Redesigning an antibody Fv against HyaF

The surface this antibody covers on hydrogenase-1 operon protein HyaF, from Candidatus Kryptonia, has two contrasting parts. A helical stretch rich in acidic side chains faces mainly the heavy chain. Beside it, strands and a short helical segment present hydrophobic residues, bordered by charged ones, to the light chain.

Target sequence: MQPDLMNAVFLLSEIKHALVDLKNEGKKKVINLSNFPLSNDEARFIDEKLGRGNVKIIYEGTELTVWQETGISGVWWGEYRNSNGKVILRTIEITFYPELAMSQIEDIEEGIDKLDEILKDLKGV

Starting antibody: VH: EVKLVESGGGLVKPGGSLKLSCTASGIDFDKSRMSWVRQIPEKRLEWVASIHTTGRGFYPDSVKGRFTISRDNVRNILYLQMSSLRSEDTALYYCARGRRFDYWGQGTLVTVSS VL: DIVMTQAAFSNPVTLGTSASISCRSTKSLLGNGPWPYLYWYLQKPGQSPQLLIYQNLIRASGVPDRFSSSGSGTDFTLRISRVEAEDVGVYYCAQGLQRPYTFGGGTKLEIK

Modelled complex:
Amino acid sequence: MQPDLMNAVFLLSEIKHALVDLKNEGKKKVINLSNFPLSNDEARFIDEKLGRGNVKIIYEGTELTVWQETGISGVWWGEYRNSNGKVILRTIEITFYPELAMSQIEDIEEGIDKLDEILKDLKGV
Amino acid sequence: EVKLVESGGGLVKPGGSLKLSCTASGIDFDKSRMSWVRQIPEKRLEWVASIHTTGRGFYPDSVKGRFTISRDNVRNILYLQMSSLRSEDTALYYCARGRRFDYWGQGTLVTVSS
Amino acid sequence: DIVMTQAAFSNPVTLGTSASISCRSTKSLLGNGPWPYLYWYLQKPGQSPQLLIYQNLIRASGVPDRFSSSGSGTDFTLRISRVEAEDVGVYYCAQGLQRPYTFGGGTKLEIK
Repeated sequence: MQPDLMNAVFLLSEIKHALVDLKNEGKKKVINLSNFPLSNDEARFIDEKLGRGNVKIIYEGTELTVWQETGISGVWWGEYRNSNGKVILRTIEITFYPELAMSQIEDIEEGIDKLDEILKDLKGV
Repeated sequence: EVKLVESGGGLVKPGGSLKLSCTASGIDFDKSRMSWVRQIPEKRLEWVASIHTTGRGFYPDSVKGRFTISRDNVRNILYLQMSSLRSEDTALYYCARGRRFDYWGQGTLVTVSS
Repeated sequence: DIVMTQAAFSNPVTLGTSASISCRSTKSLLGNGPWPYLYWYLQKPGQSPQLLIYQNLIRASGVPDRFSSSGSGTDFTLRISRVEAEDVGVYYCAQGLQRPYTFGGGTKLEIK
């Protein structure tokens, strides 16, 4: 007896369309799985079909976030936790790399200032 | 557990000066970007200043040149030095943590009136 | 400067029903990816603002899952399912894409 896979097929089709847009236009997408109506059987089916790739990215701030590339290039699992360790958001992210893992320009500005201070202290010794 | 406590507000005449403080506990202050945000009661919020962990401050045009944000990373204190105060600077001044303002203090009231 | 626009009032809602609060920006809040730099705050009566949602999708710690936000690069909607008495207050949207960081004028949510 096959499980009902209607929503799983819809999700895989959405992922494929997003990958075509990523390839042709560089357009990135985030799919919010927390609001996606998947049965347990459908969720297991999607997990098995997407598989695991070779890249995992971990943000170790106050809140833990993990991105795992699937076996399909450009398709990433996202798992966002609150400060108590509870998962609050699950995503599929269609992208070259997860944007929220990137250093932002304002943080790089701060990094330059920090290096300036370090170099100053070394010259002043 | 996170606690941000502002102080130093009060009544000041136009053209005067005032220095606000915000004492932080329960956060990793020396690794946090900090900001001041002000609010006229029951009106909009306005970003006033942000400071990087290194002490570099950033300001909107409305306060640039008159306000100076600073920090003491040893004592975990954020400051706002206000000069050339105007009546439109009257507001409740909050200190807030991080890029997303995920923690706020209770605010300290600054009244600029002749 | 990016201007954030909200209506000053929502219609009063009945407890247990859904409410929606709109926010519009004069510029797309998308950076170089799919995450809008849009933030929602709640100020309950007599209290400081508290963060509800950041990057349009991610709930802050302690925020119930009945709060959600959706939208594109310039038009955003905060949705509150099953409104409770403690949801009363003023809801602000804000952008964190570029300085100066700016807030909407706030939308007051009232219970019938």

All structures here are computer predictions, and each outcome is calculated from the modelled interface rather than measured. Antibody residues carry the prefix H: for the heavy chain or L: for the light chain, while unprefixed residues belong to the target. Numbering is sequential along each chain. Each step alters the running best, initially the starting antibody, and is compared with it.

1. Replacing L:Tyr54 with His and L:Arg59 with Val decreases predicted affinity. The framework tyrosine only grazes Glu63, while the arginine, in CDR-L2, hydrogen-bonds to the backbone of Ile88. A valine side chain cannot make that bond, but the variant has no reliable modelled position, and neither replacement can be blamed alone.

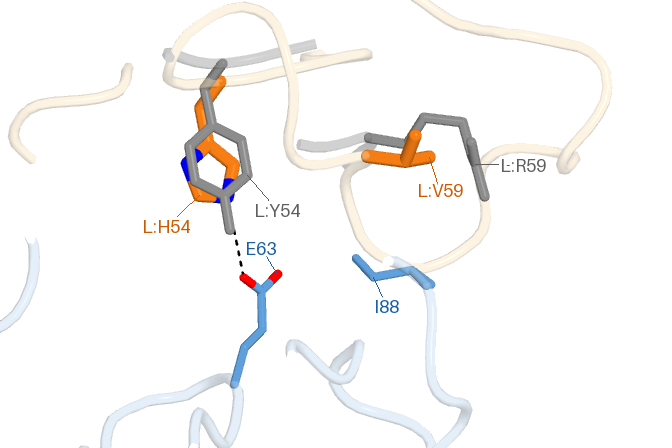
L:Arg59 to Val and L:Tyr54 to His near Glu63 and Ile88, with old side chains in gray, new ones in orange and target residues in blue. Dashes in these pictures mark polar contacts in a single prediction; the text counts only contacts that most of the models share.

2. L:Trp35 to Tyr, in CDR-L1, ranks lower. The tryptophan lies against Val30, Tyr80, Leu89, Glu93, Glu99 and Leu100, and its backbone hydrogen-bonds to Glu99. A smaller, more polar ring probably covers this largely hydrophobic patch less well, although the new complex is too uncertain to show it.

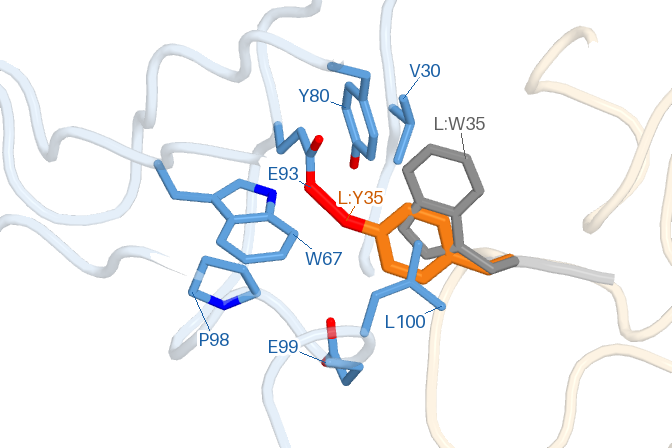
L:Trp35 to Tyr amid Val30, Trp67, Tyr80, Glu93, Glu99 and Leu100.

3. H:Arg33 to Tyr, in CDR-H1, is predicted to diminish binding. Arginine forms a salt bridge with Glu106 on the acidic helix. The tyrosine's contacts cannot be established, but losing a positive charge beside so many carboxylates is a plausible cost.

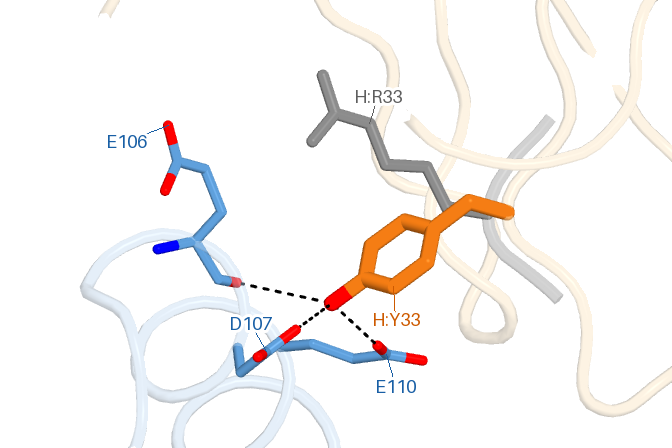
H:Arg33 to Tyr beside Glu106, Asp107 and Glu110.

4. With L:Trp35 to Phe and L:Tyr54 to Ala together, the design ranks lower. Phenylalanine offers the patch around Val30 and Leu89 less surface than tryptophan, and alanine removes the ring near Glu63. Either could matter, and no dependable arrangement of the complex emerges. The starting antibody remains the running best.

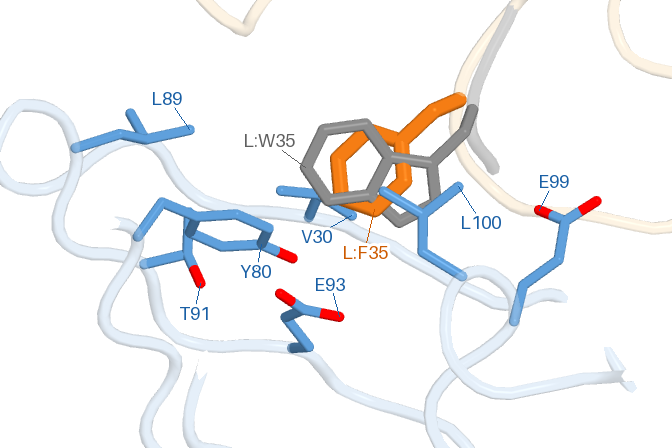
L:Trp35 to Phe, overlaid on the earlier design's pose, with Val30, Tyr80, Leu89 and Leu100.

5. L:Pro34 to Tyr, in CDR-L1, increases predicted affinity greatly. Proline rests against Lys28, Lys29, Val30 and Glu99. Tyrosine keeps those neighbours, extends to Glu93 and Thr95, and hydrogen-bonds to Glu93, with further backbone-mediated bonds to Glu99. Elsewhere, L:Leu57 meets Val30, while L:Asn32 loses its backbone bond to Lys28. A large ring tipped with a hydroxyl seems well suited to this polar rim of the hydrophobic patch. The variant becomes the running best.

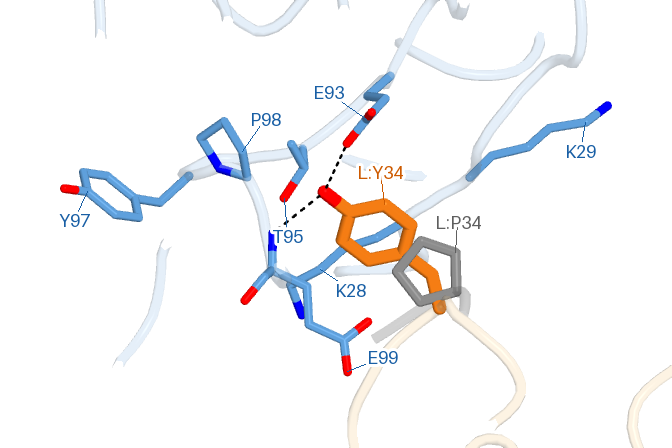
L:Pro34 to Tyr among Lys28, Lys29, Glu93, Thr95 and Glu99.

6. Predicted affinity decreases with L:Gln55 to Thr, in CDR-L2. Glutamine sits against Leu100, which the shorter, branched threonine scarcely reaches. L:Tyr37 gains a hydrogen bond to Glu99, but this apparently does not make up for the looser fit.

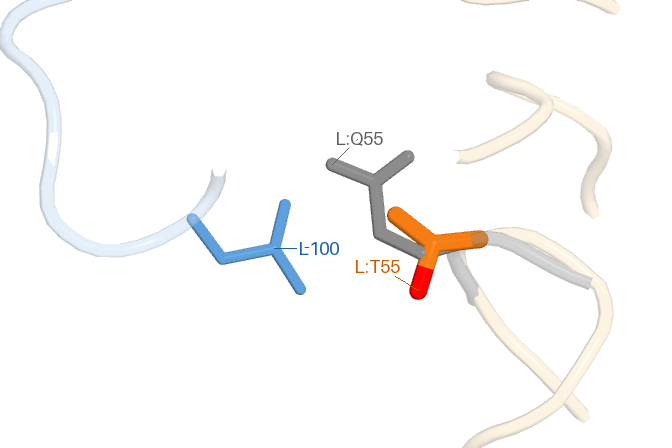
L:Gln55 to Thr next to Leu100.

7. Combining L:Trp35 to Met with L:Arg99 to Trp, in CDR-L3, is predicted to diminish binding. Methionine retains Val30, Leu100 and the backbone bond to Glu99, but no longer covers Tyr80, Leu89 or Glu93. At L:99, salt bridges to Glu106 and Glu109 give way to packing and a hydrogen bond with Glu106 alone. Both losses may contribute, despite new contacts from L:Leu57 to the target's Asn32 and Leu89.

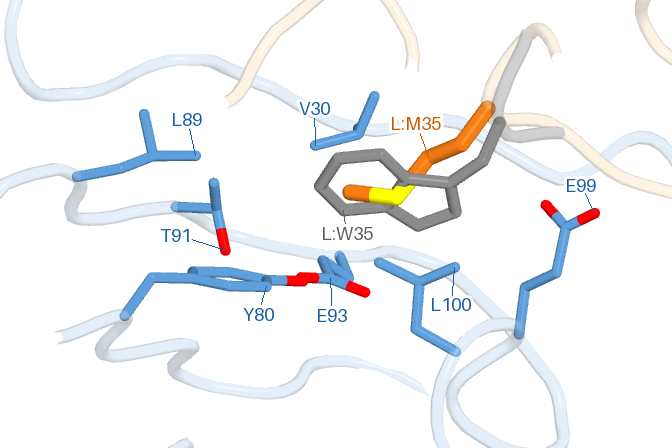
L:Trp35 to Met with Val30, Tyr80, Leu89, Glu93 and Leu100.

8. The pair L:Trp35 to Leu and L:Tyr54 to Leu ranks lower. Like methionine, leucine at L:35 holds on to Val30, Leu100 and the backbone bond but gives up the rest of the patch. L:Leu54 makes no consistent contact, and H:Arg100 loses its salt bridge to Glu63, while L:Leu57 again picks up Asn32 and Leu89. Although the replacements are not separated here, the pattern suggests that L:35 needs breadth as well as hydrophobicity.

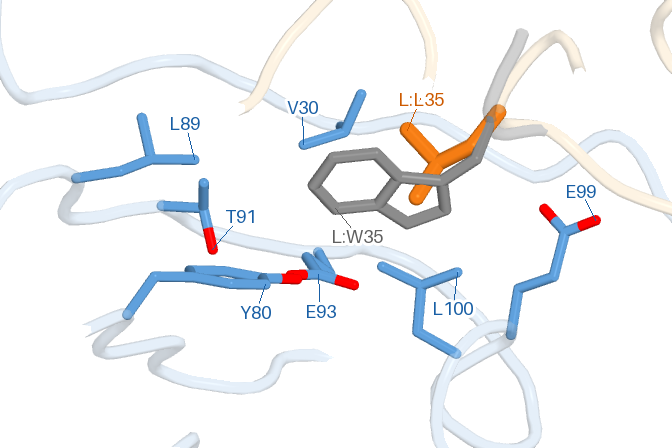
L:Trp35 to Leu facing Val30, Tyr80, Leu89, Glu93 and Leu100.

9. L:Ile58 to Val, in CDR-L2, decreases predicted affinity sharply. Isoleucine leans on the ring of Tyr80, and valine, one carbon smaller, may leave a gap there. The variant cannot be placed reliably, however, and that contact alone does not explain so large a drop.

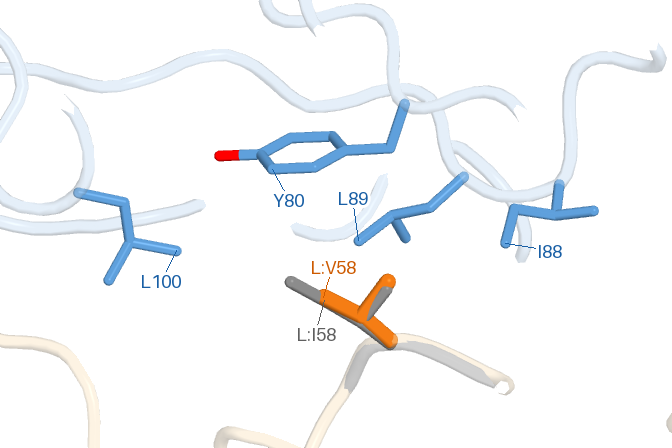
L:Ile58 to Val near Tyr80, Ile88, Leu89 and Leu100.

10. With L:Tyr34 to Leu, the design ranks far lower. Tyrosine spans the rim from Lys28 to Thr95 and hydrogen-bonds to Glu93. Where leucine would sit is unresolved, but it lacks both ring and hydroxyl, so hydrophobic bulk alone appears insufficient. L:Tyr34 stays.

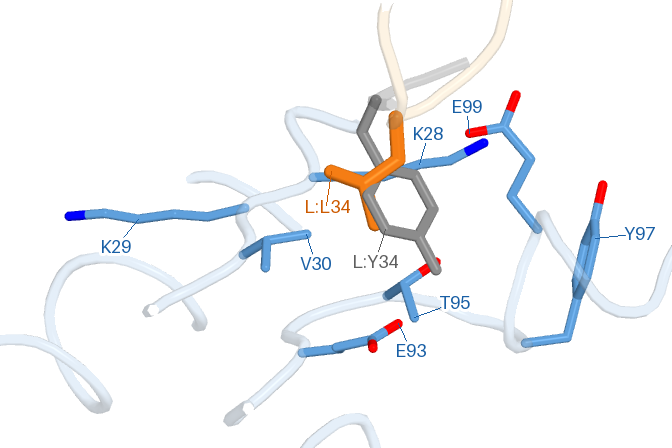
L:Tyr34 to Leu among Lys28, Lys29, Val30, Glu93, Thr95 and Glu99.

11. L:Tyr54 to Trp leaves predicted affinity about the same. Tyrosine merely brushes Glu63, and tryptophan finds no lasting partner. Extra aromatic surface seems to have little use here, and the replacement is not kept.

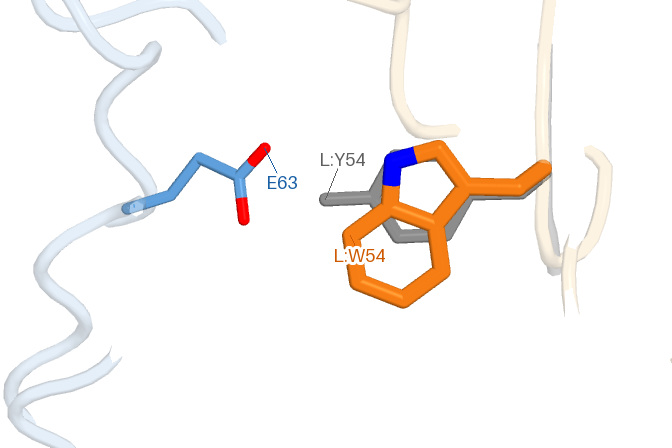
L:Tyr54 to Trp beside Glu63.

12. L:Leu30 to Gln, in CDR-L1, ranks about level with the running best, which stands. Leucine has only a glancing contact with Glu99, and glutamine does not engage the target consistently. This position is probably too peripheral for the change in polarity to matter.

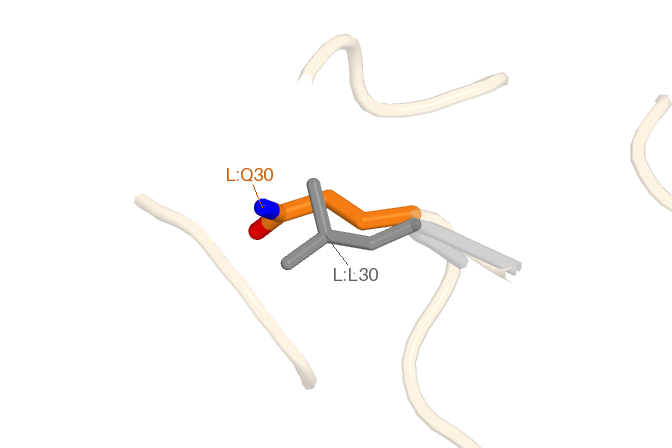
L:Leu30 to Gln, with no target residue close enough to be drawn.

13. H:Phe58 to His, in CDR-H2, makes little difference to predicted binding. Either ring just skims Glu109. A hydrogen bond appears between H:Thr54 and Asp113 without a clear benefit, so phenylalanine is retained.

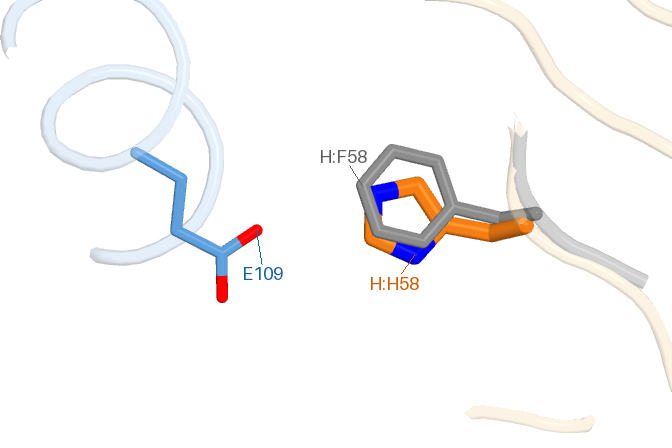
H:Phe58 to His near Glu109.

14. H:His52 to Phe, also in CDR-H2, is predicted to boost binding. Both rings lie against Glu109 and Glu110, so the contacts offer no direct explanation. Phenylalanine may fit better against the nonpolar stems of these glutamates. It joins L:Tyr34 in the running best.

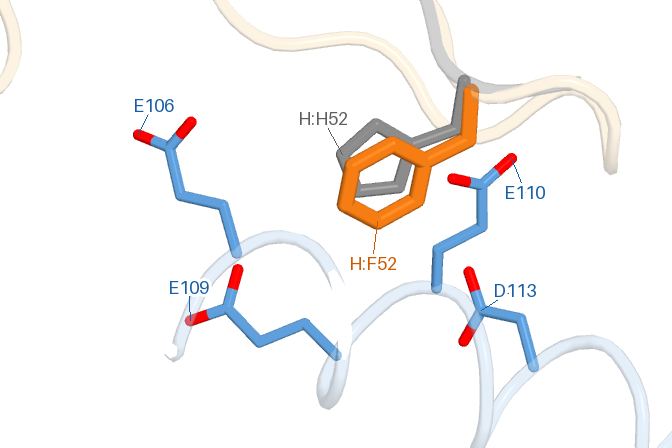
H:His52 to Phe alongside Glu106, Glu109, Glu110 and Asp113.

15. H:Arg99 to Lys, in CDR-H3, together with L:Tyr54 to Lys, increases predicted affinity. H:Lys99 preserves the salt bridge to Asp107 but loses the packing against Gln104. L:Lys54 turns a marginal contact with Glu63 into a salt bridge, as H:Arg100 gives up its own bridge to that residue. H:Arg33 also gains a salt bridge to Glu110, and new hydrogen bonds link L:Tyr37 to Glu99 and L:Ser61 to Glu63. Better charge pairing is a reasonable inference, but the credit belongs to the pair, and both are carried forward.

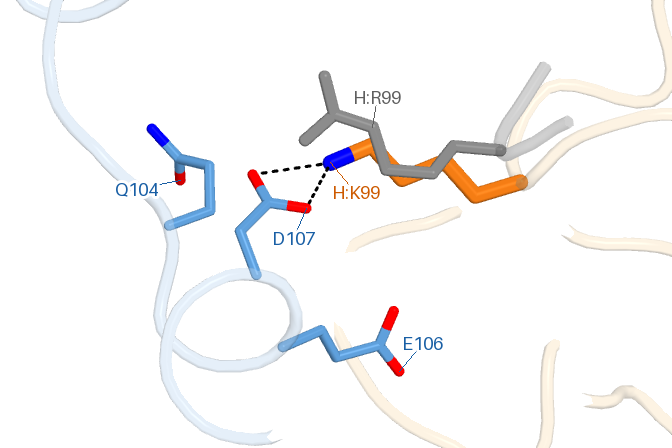
H:Arg99 to Lys with Gln104, Glu106 and Asp107.

The best design overall carries L:Pro34 to Tyr, L:Tyr54 to Lys, H:His52 to Phe and H:Arg99 to Lys. It ranks far higher than the starting antibody, and its interface is predicted with moderate confidence.

Final antibody: VH: EVKLVESGGGLVKPGGSLKLSCTASGIDFDKSRMSWVRQIPEKRLEWVASIFTTGRGFYPDSVKGRFTISRDNVRNILYLQMSSLRSEDTALYYCARGKRFDYWGQGTLVTVSS VL: DIVMTQAAFSNPVTLGTSASISCRSTKSLLGNGYWPYLYWYLQKPGQSPQLLIKQNLIRASGVPDRFSSSGSGTDFTLRISRVEAEDVGVYYCAQGLQRPYTFGGGTKLEIK

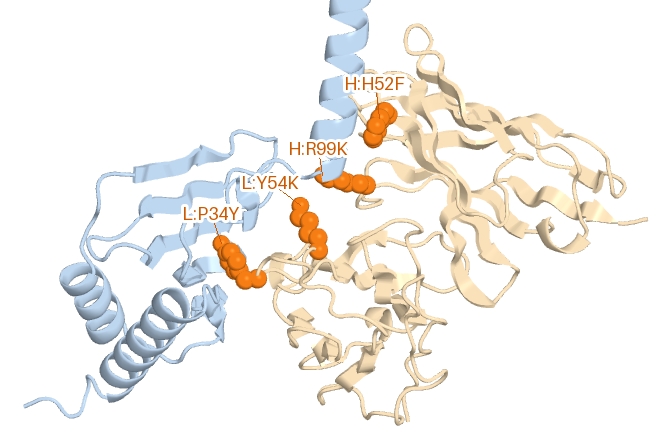
The whole final complex, with the target in pale blue, the antibody in pale orange and side chains that differ from the start as orange spheres.

On the hydrophobic patch and its rim, the predictions favor large aromatic side chains: tryptophan at L:35 to span Val30, Tyr80, Leu89 and Leu100, and tyrosine at L:34 to combine packing with hydrogen bonds around Glu93 and Glu99. Supporting residues appear to need their full length, with L:Ile58 reaching Tyr80 and L:Gln55 reaching Leu100.

Along the acidic helix, the favored design places positive charges at H:33, H:56, H:99 and L:99, opposite the carboxylates from Glu106 to Asp113, and phenylalanine at H:52. Lysine at L:54, facing Glu63, is favored as well, at least alongside H:Lys99.

The predictions argue against shrinking L:35, L:55 or L:58, putting leucine at L:34, or trading a salt-bridging arginine for an aromatic residue, most clearly at H:33. Uncharged swaps at the fringe, such as those at L:30 and H:58 or tryptophan at L:54, are expected to change binding little.